# Designing a minibinder against a RiboL-PSP-HEPN domain protein

A tyrosine set among hydrophobic side chains marks the binding site on this target, a RiboL-PSP-HEPN domain-containing protein from Alphaproteobacteria. The site is largely helical, with loops and several arginines around it. All structures and effects described here come from computation, and none was measured in the laboratory.

Target sequence: MSFADAQLEVRGRFTEALQVINRLDPGASQNLAPSTDPDKALRGLLLVAIYSAMERGVNAYVEEALAVATSHASRVKNCIPEVQAIFHYPRIQSLRDCSDDNSLSKSIELFSMLTQDLEFSLASNPFSVRLQNVDGSTMEQCCQFLGVPDFRIGAMERGRLNNLRERRNAVSHGRESSVQVGGRFSFG

Starting 63-residue minibinder: MKKKKKDVFSDKTKKAIRDGFREILAIASFSDEDLQDEDFNPKEFTKKFNELLKEVKRRRRRR

The binder's first helix lies across the site, with its Ile17, Phe21 and Ile24 all touching target Tyr61. Its N-terminal loop runs along target residues 77–80, and its second helix rests on target Leu18. Each round tests substitutions in the binder against the running best, initially the starting design.

## Round 1: Val8Leu, Lys14Ile and Phe40Asp

Predicted binding is reduced. In the N-terminal loop, Leu8 keeps target Ala69 and Val83 but loses Phe120. Ile14, in the first helix, gives up lysine's hydrogen bond to the backbone of target Gly147. Between the helices, Asp40 loses phenylalanine's packing on target Arg43, despite its complementary charge. The pose shifts, and the substitutions are discarded.

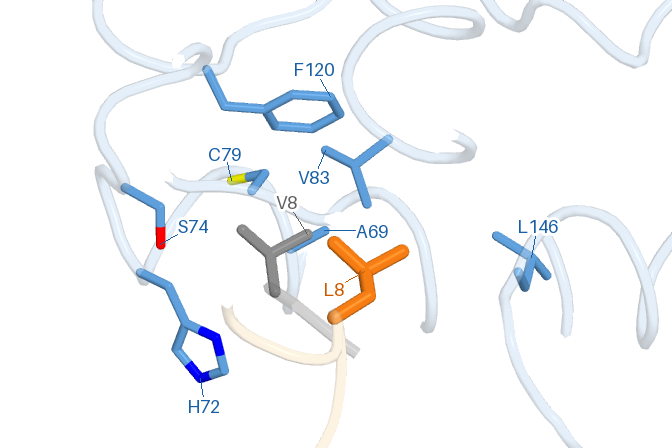
Val8Leu near target Ala69, Val83 and Phe120, with the old side chain gray, the new one orange and target residues blue. Each close-up shows one of several predicted models, with close polar atoms joined by dashes; the text counts only contacts that most of the models share.

## Round 2: Arg22Met and Gln36Glu

Predicted binding is essentially unchanged. Both positions lie in the first helix, where Met22 packs on target Phe151 as arginine did. Glu36 trades a glancing contact with target Arg43 for a salt bridge to Arg167, without evident net benefit. The starting design stays.

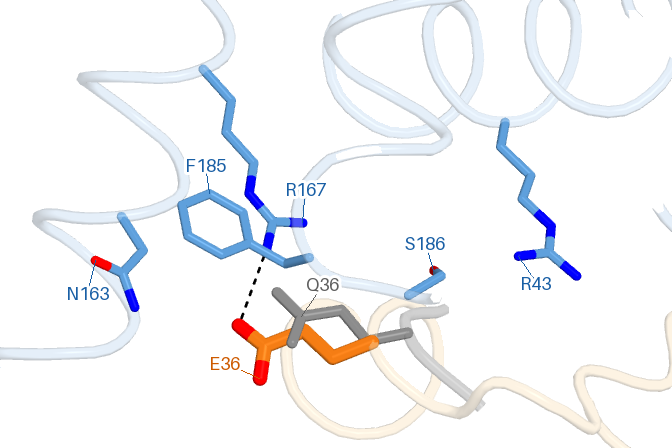
Gln36Glu with target Arg43, Asn163 and Arg167.

## Round 3: Lys14Leu, Phe21Val and Glu38Tyr

The modelled interface deteriorates. Binder Phe21 fills a hydrophobic pocket of target Val58, Tyr61, Val62, Met139, Cys142, Cys143 and Phe151, whereas the smaller valine reaches only Met139, Cys143 and Phe151. Leu14 loses the hydrogen bond to target Gly147, while Tyr38 adds one from its backbone to target Arg43. An underfilled pocket may contribute, and the set is dropped.

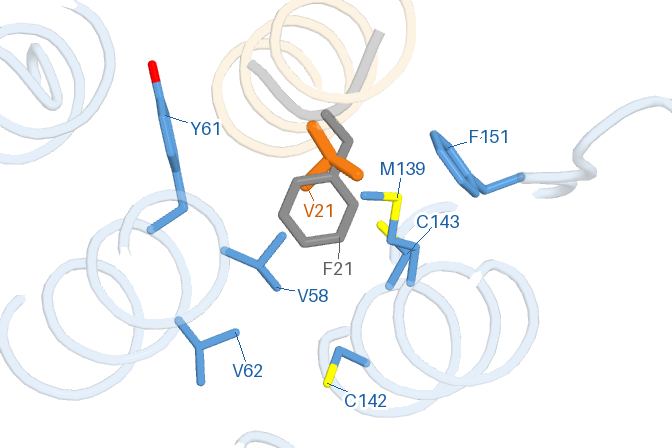
Phe21Val among target Val58, Tyr61, Met139 and Phe151.

## Round 4: Val8Ala and Phe49Leu

Predicted binding is improved. Ala8 keeps target Val83, releases Ala69 and Phe120, and forms a backbone hydrogen bond with His72. In the second helix, Leu49 keeps target Leu18 but leaves Phe14, and nearby binder Leu53 gains contact with target Arg11. Smaller side chains may let the backbone settle more favorably, although their contributions cannot be separated. This design becomes the running best.

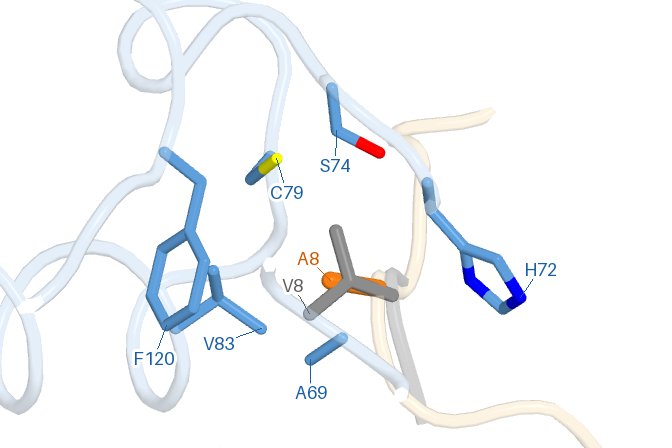
Val8Ala with target Ala69, His72 and Val83.

## Round 5: Leu35Met, Asp37Glu and Phe40Pro

This combination reduces predicted binding. At the end of the first helix, Met35 retains target Arg43 and Leu47 but loses Leu46. Glu37 only grazes Arg43, much as aspartate did, and Pro40 has no stable partner. Thinner packing here is a plausible cause, and nothing is retained.

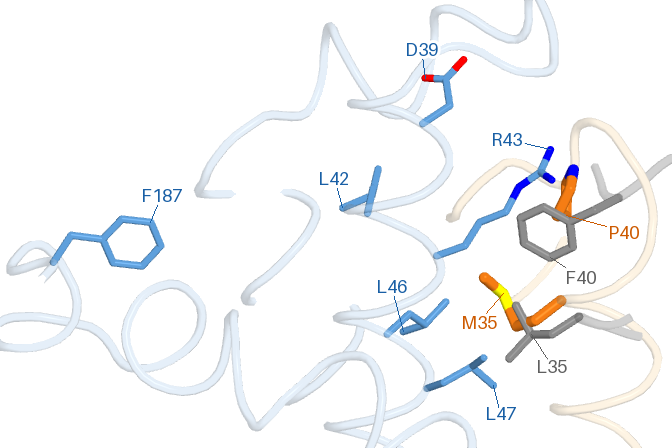
Leu35Met and Phe40Pro near target Arg43, Leu46 and Leu47.

## Round 6: Glu23Phe, Ala28Tyr and Asn41Thr

The modelled interface deteriorates sharply. Phe23 gains packing on target Gln7, Val10 and Arg11. Where alanine touched only target Met54, Tyr28 also reaches Phe14, Ile50 and Ala53, while position 41 remains unengaged. However, the pose shifts and contacts are lost farther along the first helix, suggesting that the added bulk displaces it. The set is rejected.

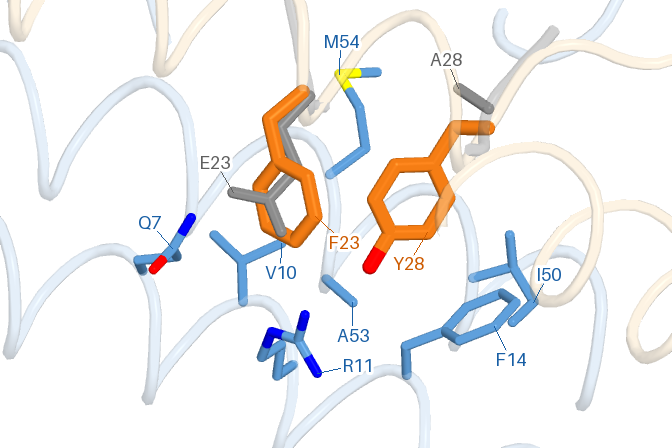
Ala28Tyr and Glu23Phe with target Val10, Arg11, Phe14 and Met54.

## Round 7: Arg18Ser, Ala28Met and Lys43Glu

Predicted binding falls steeply. Ser18 loses arginine's packing on target Val148 and its hydrogen bond to the Pro149 backbone. Met28 extends beyond target Met54 to Phe14, Ile50, Leu161 and Leu164, and Glu43 meets target Gly27. Binder Phe21 loses part of its pocket, so crowding at position 28 may compound the loss at 18. The running best stands.

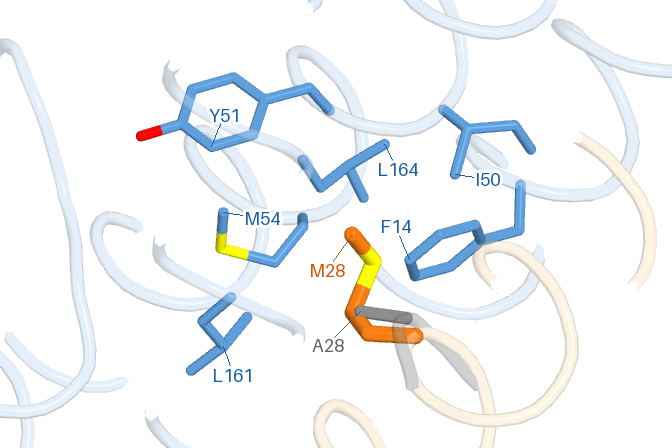
Ala28Met among target Phe14, Ile50, Met54 and Leu164.

## Round 8: Ser10Ala, Ser31Leu and Leu53Asn

Predicted binding is reduced. Ala10 loses a faint contact with target His72, while Leu31 adds target Phe14 to serine's contact with Ile50. The polar Asn53 moves to target Thr15, giving up leucine's packing and backbone hydrogen bond at Arg11. That loss may outweigh the added packing, and none of the substitutions is kept.

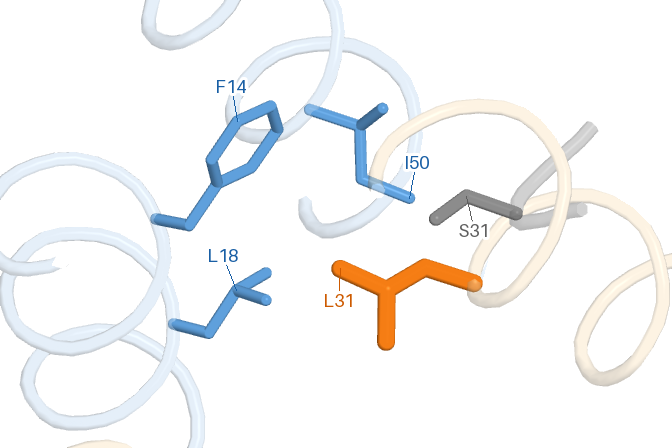
Ser31Leu beside target Phe14, Leu18 and Ile50.

## Round 9: Lys5Asp, Asp7Gly and Gln36Arg

A large drop in predicted binding follows. Asp5 loses lysine's packing on target Asn78, Cys79 and Ile80, and Gly7 no longer rests on Ile80. Binder Lys6 also loses its backbone pairing with this loop, perhaps because glycine adds flexibility. Arg36 leaves target Phe187 and brings positive charge near Arg43 and Arg167. The set is discarded.

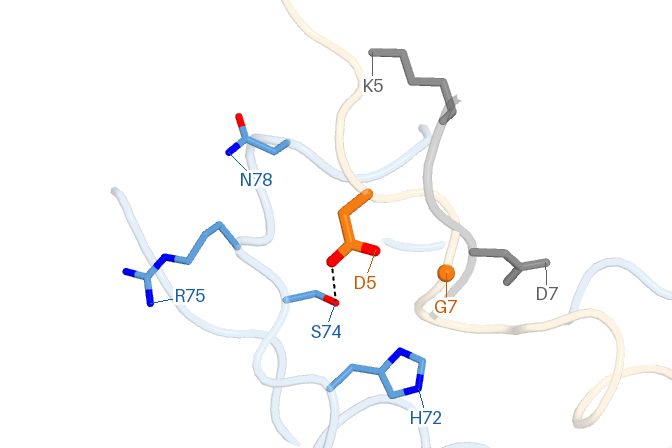
Lys5Asp and Asp7Gly near target His72, Ser74 and Asn78, with the old binder overlaid on the new pose.

## Round 10: Asp32Tyr, Gln36Glu and Asp37Ser

The modelled interface improves. Tyr32 gives up aspartate's salt bridge to target Arg160, but keeps packing on Arg160 and Leu164 and adds packing and a hydrogen bond at Asn163. Binder Glu33 now pairs with Arg160. Glu36 leaves target Phe187 to pair with Arg167, and the Ser37 backbone hydrogen-bonds to target Arg43.

Gln36Glu brought no net gain in round 2, so the benefit may depend on its companions. All three pass into the running best.

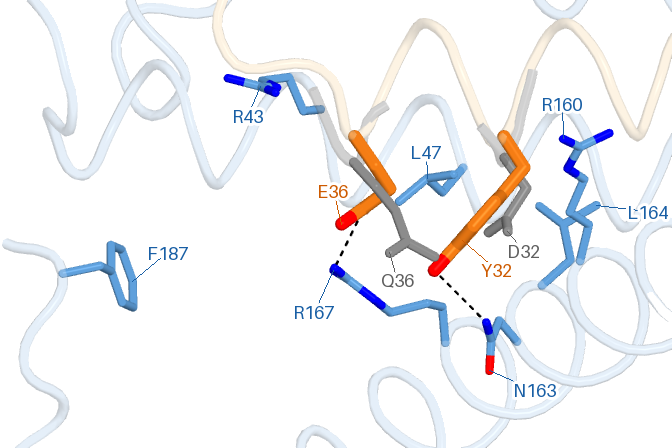
Asp32Tyr and Gln36Glu with target Arg160, Asn163, Leu164 and Arg167.

## Round 11: Lys14Leu and Ala16Gln

Predicted binding holds steady. Leu14 still packs on target Gly147 and Val148, and Gln16 touches target Phe3 as alanine did. Lysine's hydrogen bond to Gly147 is lost and appears dispensable here. Neither substitution is adopted.

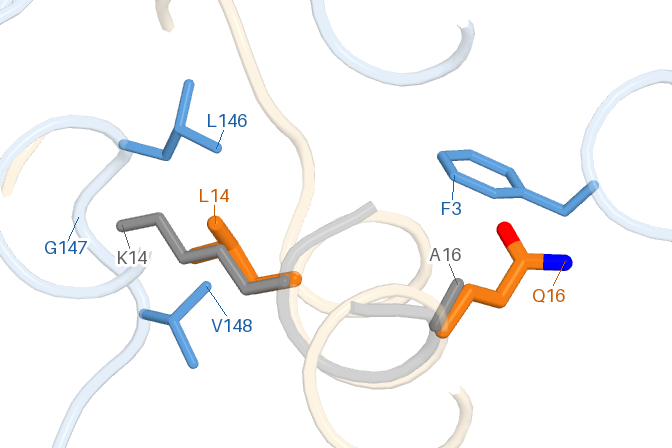
Lys14Leu and Ala16Gln near target Phe3, Gly147 and Val148.

## Round 12: Glu23Leu and Glu33Gln

The modelled interface is about as good as before. Glu23 only brushed target Tyr61, and leucine finds no lasting partner. Gln33 keeps its packing on target Arg160 without the salt bridge, suggesting that this charge pair adds little. The running best stays.

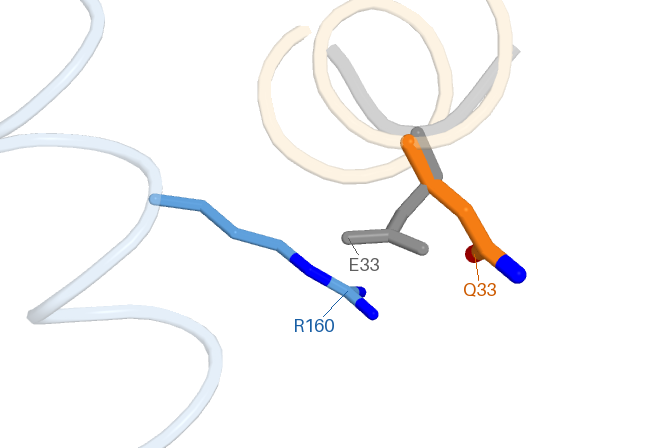
Glu33Gln beside target Arg160.

## Round 13: Phe21Ile and Lys57Ser

Predicted binding is essentially unchanged. Of the target's hydrophobic pocket, the new isoleucine reaches only Met139 and Phe151. In the second helix, Ser57 removes a positive charge near target Arg11, which might offset the lost packing. The result cautions against blaming round 3 on pocket filling alone. The pair is not retained.

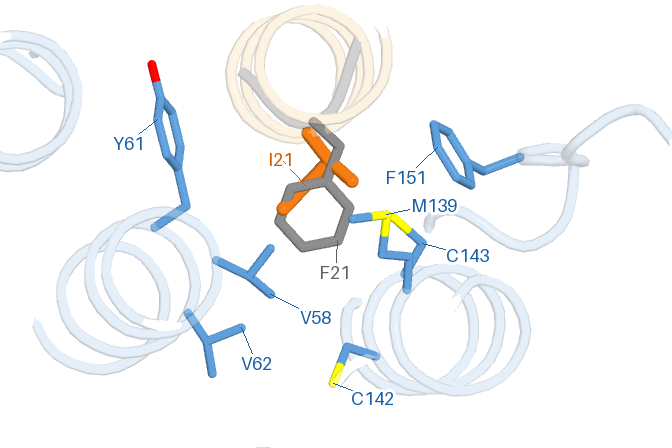
Phe21Ile among target Tyr61, Met139, Cys143 and Phe151.

## Round 14: Phe40Met and Phe45Leu

The modelled interface deteriorates markedly. Met40 loses the contact with target Arg43, and Leu45, in the second helix, moves from target Leu18 to Leu46. These modest contact changes do not fully explain so large an effect, though the rings may also support the binder's fold. Both phenylalanines stay.

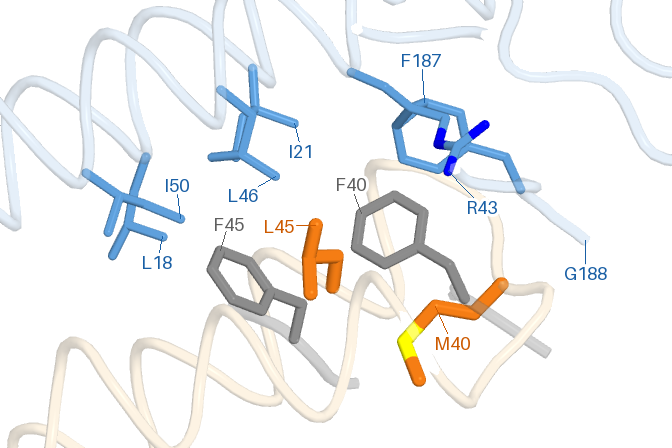
Phe45Leu and Phe40Met near target Leu18, Arg43 and Leu46.

## Round 15: Lys6Leu and Phe40Tyr

No appreciable change in predicted binding results. Leu6 preserves the backbone hydrogen bonds to target Asn78 and Ile80 and adds packing on Ala73. Tyr40 keeps the Arg43 contact that aspartate, proline and methionine lost, consistent with a flat ring suiting arginine. Neither is carried forward.

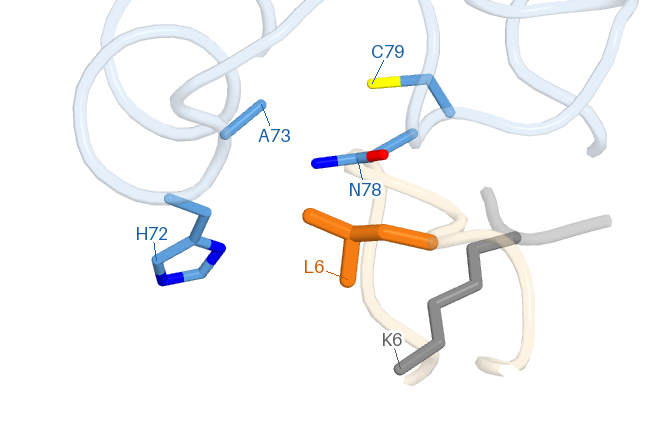
Lys6Leu with target His72, Ala73 and Asn78.

## Round 16: Lys14Leu and Arg22Lys

Predicted binding is again unchanged. Leu14 trades the hydrogen bond to target Gly147 for packing on Pro149. In the running best, Arg22 hydrogen-bonds to the target Arg152 backbone and pairs with Glu157, whereas lysine keeps only the packing on Phe151. These polar contacts seem expendable, and the running best remains.

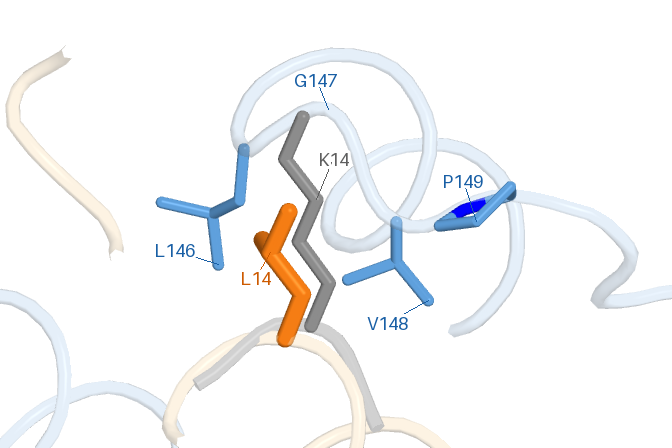
Lys14Leu beside target Gly147, Val148 and Pro149.

## Round 17: Ala28Ile, Tyr32Trp and Leu35Gln

Predicted binding is greatly reduced. Ile28 adds target Leu161 and Leu164 to its contact with Met54, but binder Phe21 loses target Tyr61 and Val62. Trp32 packs like tyrosine without the hydrogen bond to target Asn163. The polar Gln35 keeps target Leu47 but loses Leu46 and the backbone hydrogen bond to Arg43. Crowding and lost contacts may both contribute, and the set is rejected.

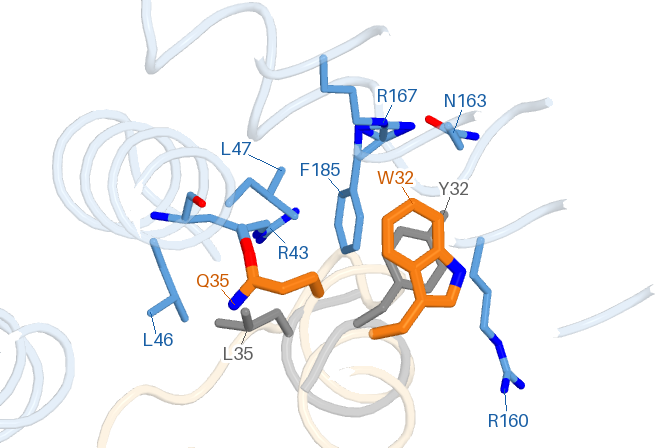
Tyr32Trp and Leu35Gln with target Leu46, Leu47, Arg160 and Asn163.

## The resulting design

The best design overall is that of round 10, carrying Val8Ala, Asp32Tyr, Gln36Glu, Asp37Ser and Phe49Leu. Its interface is modelled with confidence, and its predicted binding is much better than that of the starting design.

Final sequence: MKKKKKDAFSDKTKKAIRDGFREILAIASFSYEDLESEDFNPKEFTKKLNELLKEVKRRRRRR

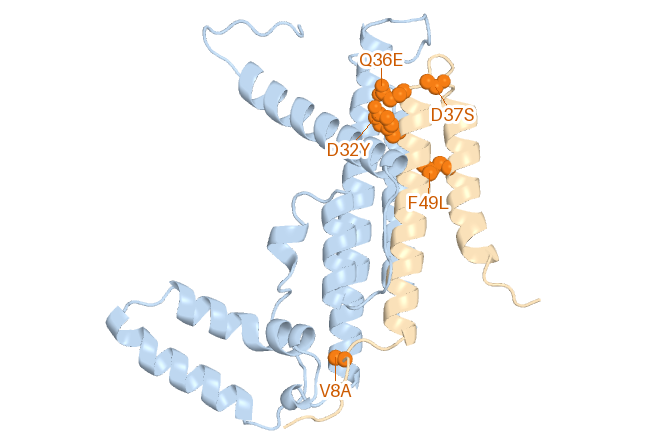
The final complex, with the target pale blue, the binder pale orange and side chains that differ from the start as orange spheres.

## What the target wants from a binder

The predictions favor a hydrophobic face along the groove around target Tyr61. Binder Phe9, Ile17, Ile24 and Leu25 supply it, though none was varied, together with Phe21, where isoleucine is tolerated alongside Lys57Ser. The N-terminal loop should keep its backbone pairing with target Asn78 and Ile80.

Near the target's arginines, the favored combination is binder Tyr32, Glu36 and Ser37, with Leu35 on the neighboring leucines and an aromatic ring at 40. Alanine at 8 with leucine at 49 is also favored, as is keeping Arg18, Phe45 and Leu53. Binder positions 6, 14, 16, 22 and 33 tolerate some change.

The predictions disfavor bulk at binder position 28, where every larger side chain adds contacts yet belongs to a much poorer design. Designs that replace the ring at 40 with a non-aromatic residue, substitute Leu35 or loosen the N-terminal loop also fare worse. Because substitutions are always tested together, each of these preferences remains an inference.